Designing a minibinder against Thioredoxin-like 4A

Thioredoxin-like 4A is a spliceosomal protein with a thioredoxin fold, and the sequence used here may be only part of it. The binding site is a largely hydrophobic surface formed by helices, strands and neighboring loops.

Target sequence: KMSYMLPHLHNGWQVDQAILSEEDRVVVIRFGHDWDPTCMKMDEVLYSIAEKVKNFAVIYLVDITEVPDFNKMYELYDPCTVMFFFRYVILKLLFKRNIVVEV

Starting binder, a helical protein of 85 residues: MLKLEELKEELDEIAKGLSPESREVFYFFEGLLIFLYALSEKRGSGVISKEMAREIYEALREFFGDEAEEAIEVFYRELLALAEN

In the starting model, binder helix 2 lays F28, L32 and F35 across target residues that include V26, I49, F84 and F86. Binder helix 3 covers target F56 and reaches target K52. All structures and binding outcomes here are computer predictions, not measurements. Mutations are always in the binder, and each design is built on and compared with the baseline, the best design so far.

1. G31S, L32A and M52R together give a large predicted loss, with no reliable bound pose. In the baseline, binder L32 rests on target V26 and F56, and binder M52 also touches F56. Shortening one side chain and charging the other plausibly leaves that aromatic ring poorly covered, though the mutations cannot be judged separately.

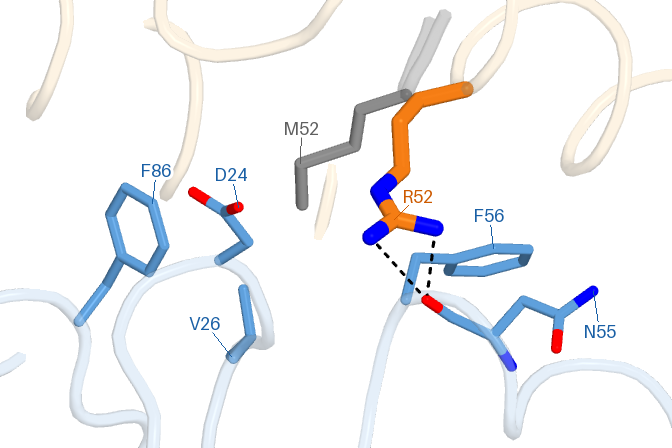
M52R near target V26, F56 and F86, with the old side chain in gray, the new one in orange and target residues in blue. Here and below, any dashes link polar atoms that lie close in one sampled model; a bond that most other predictions lack is treated as absent in the text.

2. With R43F, M52N and E55T, predicted affinity decreases. The new phenylalanine lies against target F86, R87 and V89, which arginine hardly reached. Binder N52 still meets target F56, but T55 leaves it for target K52, and binder F28 and F29 lose target V28 and V53. Added contact at the rim apparently does not repay looser central packing.

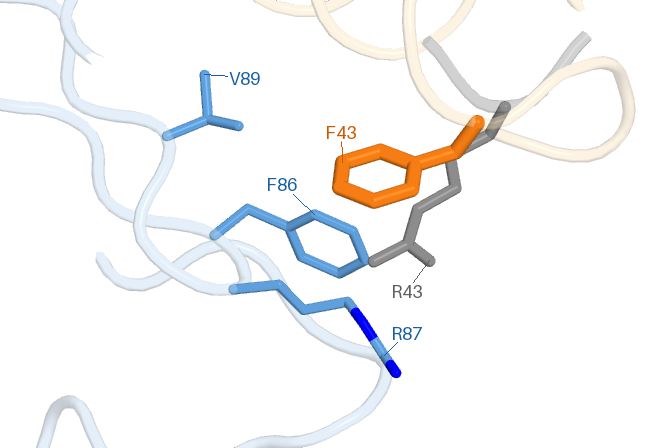
R43F beside target F86, R87 and V89, with the old binder laid onto the new pose.

3. The calculation strongly disfavors K8E, V25Y and F29K, and finds no dependable pose. K8E should relieve a repulsion with target R97. However, binder V25 and F29 lay on target I49 and V53, and a bulky tyrosine and a charged lysine may fit that nonpolar stretch badly.

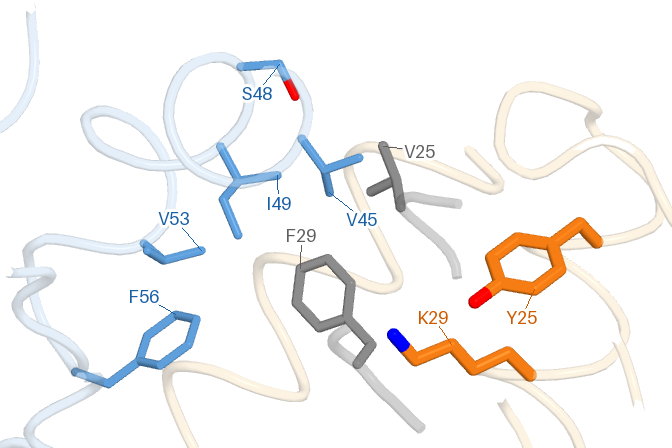
V25Y and F29K near target I49 and V53, with the variant laid onto the earlier pose.

4. K42M, R43N and F63H leave predicted affinity about the same, so the baseline stays. Binder position 42 trades target V103 for V89. Histidine 63 keeps target K52 but loses I49, and the salt bridge from binder E62 to target K52 disappears. These outer contacts seem negotiable, unless gains and losses are canceling.

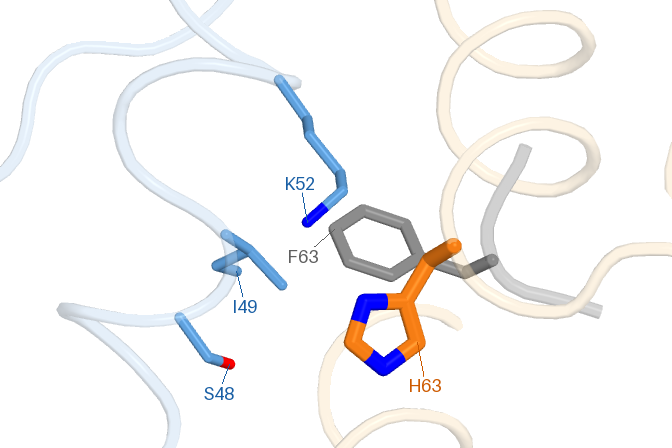
F63H beside target S48, I49 and K52.

5. F28M, F35E and E55Q are expected to make a much weaker binder. Binder F35 sat among target V26, F84, F85, F86, V89 and L91, whereas glutamate holds none of them, probably because a charge is costly to bury there. Methionine 28 keeps target L46 and F84 but misses V28 and I49. The pose shifts, and a hydrogen bond from binder Q55 to target N55 does not rescue it.

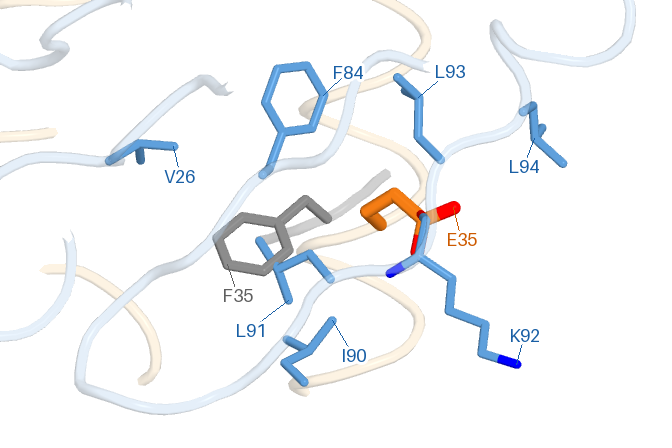
F35E with target V26, F84 and L91.

6. G31S and L32A, this time without M52R, bring a large predicted loss. Serine gains contact with target L93, but alanine gives up target V26 and F56 and only grazes F84. The missing leucine bulk is the likelier cause, although two residues changed.

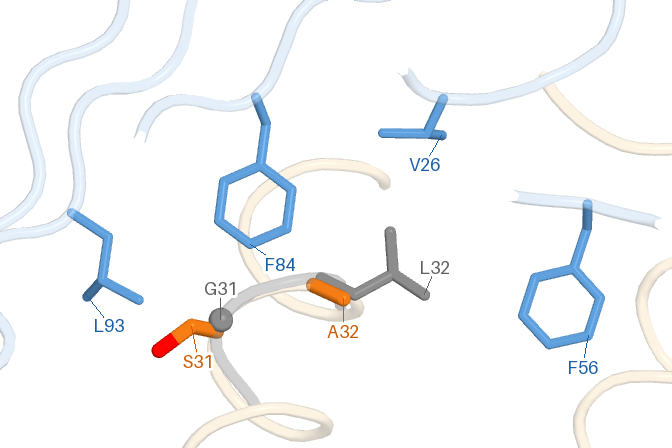
L32A and G31S among target V26, F56, F84 and L93.

7. Predicted affinity decreases with L32M and E62R. Methionine keeps the leucine's partners and adds target F84, so no lost packing there explains the result. Arginine replaces the salt bridge to target K52 with a like charge, which may be the cost. Methionine's greater flexibility could also contribute.

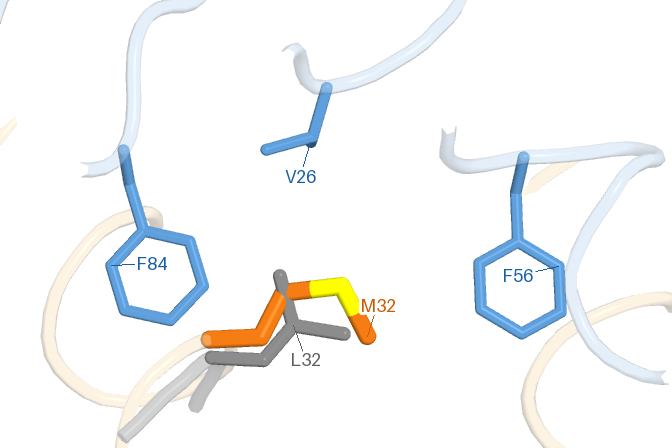
L32M facing target V26, F56 and F84.

8. V47I, F63I and V74A yield a predicted gain, and all three enter the baseline. Binder I47 only brushes target F86, I63 rests on target K52 without the phenylalanine's contact to I49, and position 74 stays away from the target. The contacts do not explain the gain, and no one mutation can be credited.

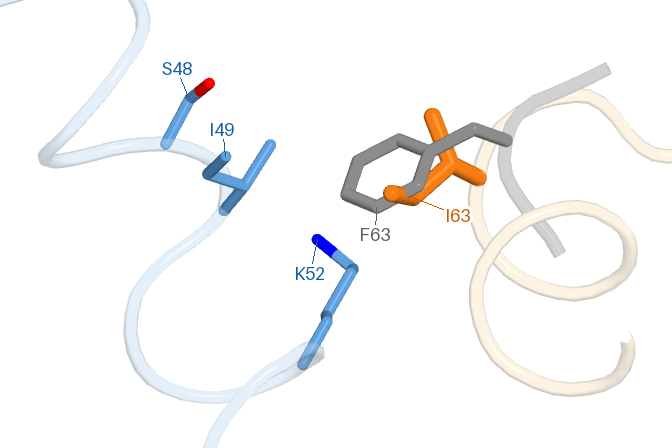
F63I alongside target S48, I49 and K52.

9. F28I with L32R is strongly disfavored by the calculation, and the model cannot place the binder with confidence. Binder F28 spanned target V28, L46, I49 and F84, while L32 met target V26, F56 and F84. Isoleucine has less reach than phenylalanine, and arginine brings charge into a greasy hollow, so both may undermine the core.

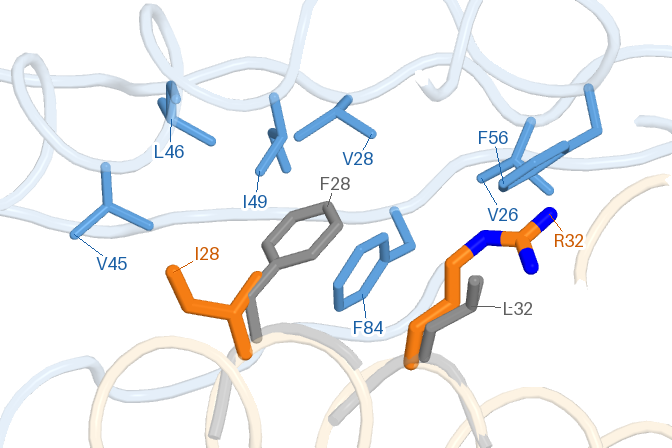
F28I and L32R near target V26, I49, F56 and F84, with the variant laid onto the earlier pose.

10. For L32A, F35G and I56G, predicted affinity falls sharply. Alanine 32 retains only target F84, glycine 35 just skims target L91 and V100, and glycine 56 hardly reaches target F56. The binder shifts and picks up other contacts, but these seem a poor substitute for three large nonpolar side chains. Glycine may also destabilize both helices.

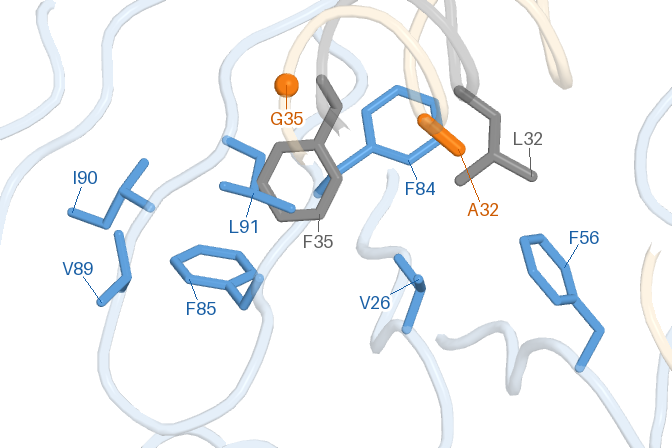
F35G and L32A opposite target V26, F56, F84 and L91.

11. F35Y, K42R and M52W are expected to give a weaker binder. Tyrosine loses target V26 but keeps its other neighbors and hydrogen bonds to the backbone of target F86 and V89. Arginine settles on target V103, and tryptophan adds target V26 to the methionine's partners, F56 and F86. These richer contacts do not account for the loss; crowding or the cost of burying a hydroxyl might.

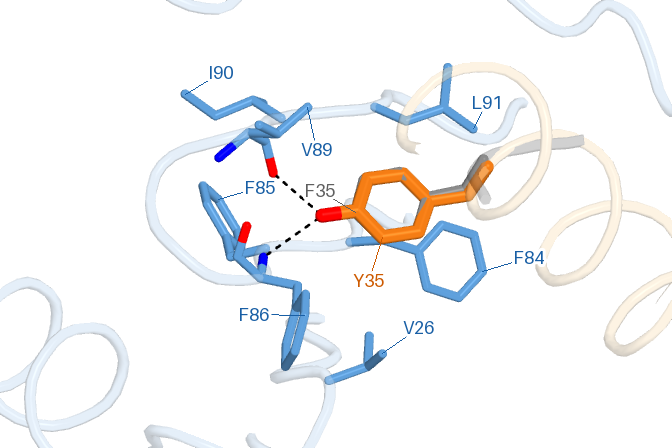
F35Y among target F84, F85, F86, V89 and L91.

12. With E24P and G31S, predicted affinity increases, and both are carried into the baseline. Serine packs against target F84, which glycine only approached, while proline lightly touches target V45 and V101. Serine may fill a small gap and proline may steady the start of helix 2, but neither is tested alone. The gain does suggest that L32A was the trouble in design 6.

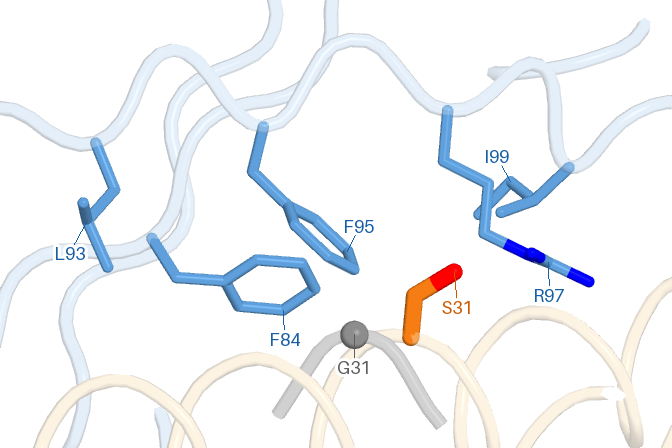
G31S near target F84, L93 and F95.

13. L2R, M52A and E55G lead to a large predicted loss. Position 2 makes no lasting target contact with either side chain. Binder M52 bridged target F56 and F86, and binder E55 leaned on F56, but their small replacements scarcely reach that ring. Binder A59 slips off it too, so uncovering target F56 is a likely cause.

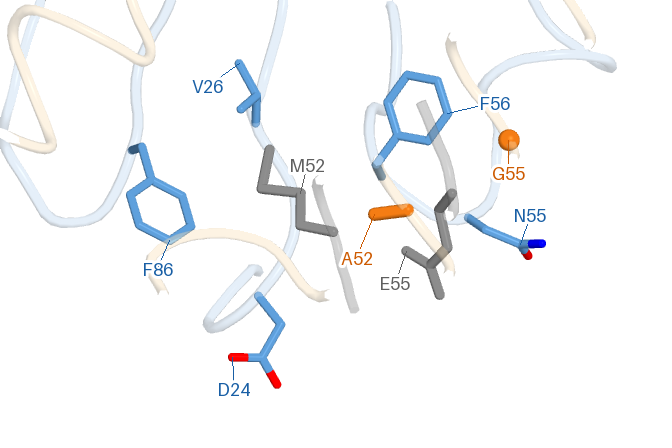
M52A and E55G near target N55, F56 and F86.

14. F35G, M52A and R54E are heavily disfavored by the calculation. Positions 35 and 52 both lose their hold on the target, and the pose moves, while position 54 has no stable contact before or after. Binder F35 and M52 both lay on target F86, so removing them probably strips much of the support on that side.

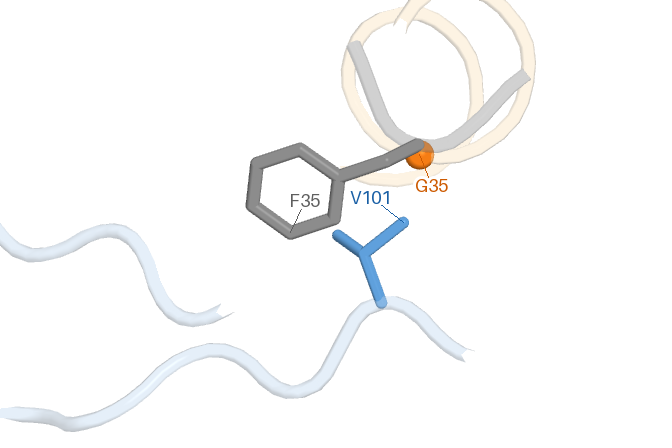
F35G with target V101, the old binder laid onto the new pose.

15. A38R with M52A gives a predicted loss. Neither alanine nor arginine at position 38 engages the target consistently, while alanine 52 lets go of target F56 and F86 and the pose shifts. This points to the methionine's reach, although an indirect effect of arginine remains possible.

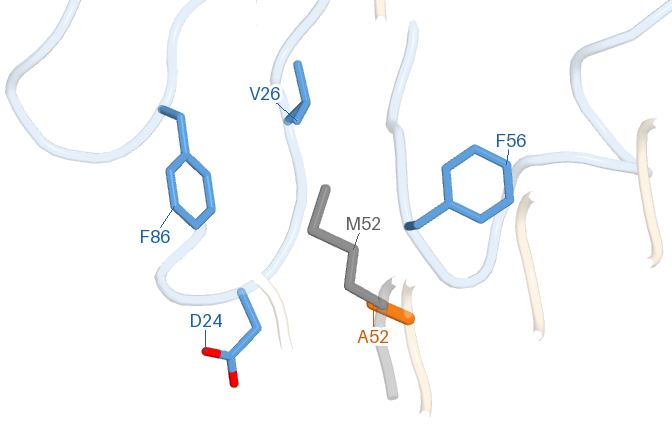
M52A opposite target V26, F56 and F86.

16. Predicted affinity drops steeply for L32A with M52A. Alanine 32 keeps only target F84, and alanine 52 only target F56. As the binder shifts, its F28, F29 and F35 lose target V28, V53 and F85, respectively. Leucine and methionine thus appear to help seat their aromatic neighbors as well as making contacts of their own.

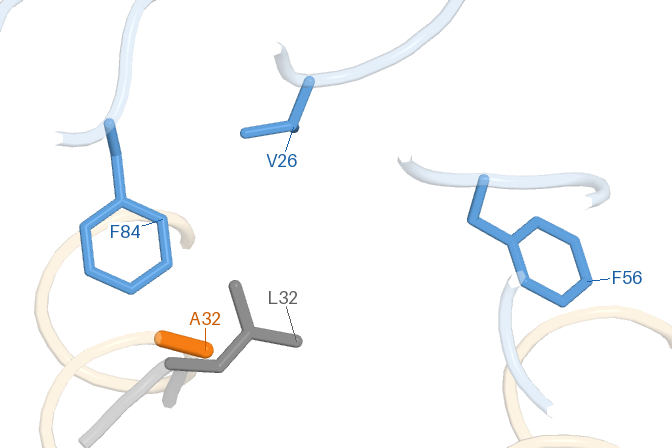
L32A facing target V26, F56 and F84.

The best design overall is design 12, which carries E24P, G31S, V47I, F63I and V74A. It has a confidently modeled interface and is predicted to bind more strongly than the starting binder.

Final sequence: MLKLEELKEELDEIAKGLSPESRPVFYFFESLLIFLYALSEKRGSGIISKEMAREIYEALREIFGDEAEEAIEAFYRELLALAEN

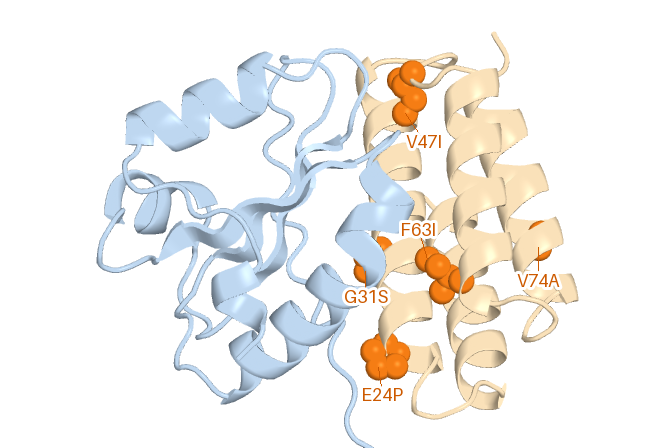
The whole final complex, with the target in pale blue, the binder in pale orange and side chains that differ from the start as orange spheres.

The predictions favor a continuous nonpolar core on this target. On binder helix 2, they favor phenylalanine at 28 against target V28, L46, I49 and F84, leucine at 32 against target V26, F56 and F84, and phenylalanine at 35 against target F84, F85, F86 and L91. On helix 3, a long, flexible methionine at 52 links target F56 and F86. Binder F29, E55, I56 and A59 complete the cover around target F56.

The favored changes lie around this core: serine at 31 beside target F84, proline at 24, and isoleucine at 47 and 63. Each arrived with other mutations, so its individual worth is uncertain. Binder E62 is best kept acidic near target K52, although its salt bridge appears dispensable.

The calculations argue against shrinking the core residues to alanine or glycine and against placing charges among the target's hydrophobic side chains. They also give no reason to add bulk or hydrogen bonds for their own sake, since designs that gained such contacts could still lose predicted affinity.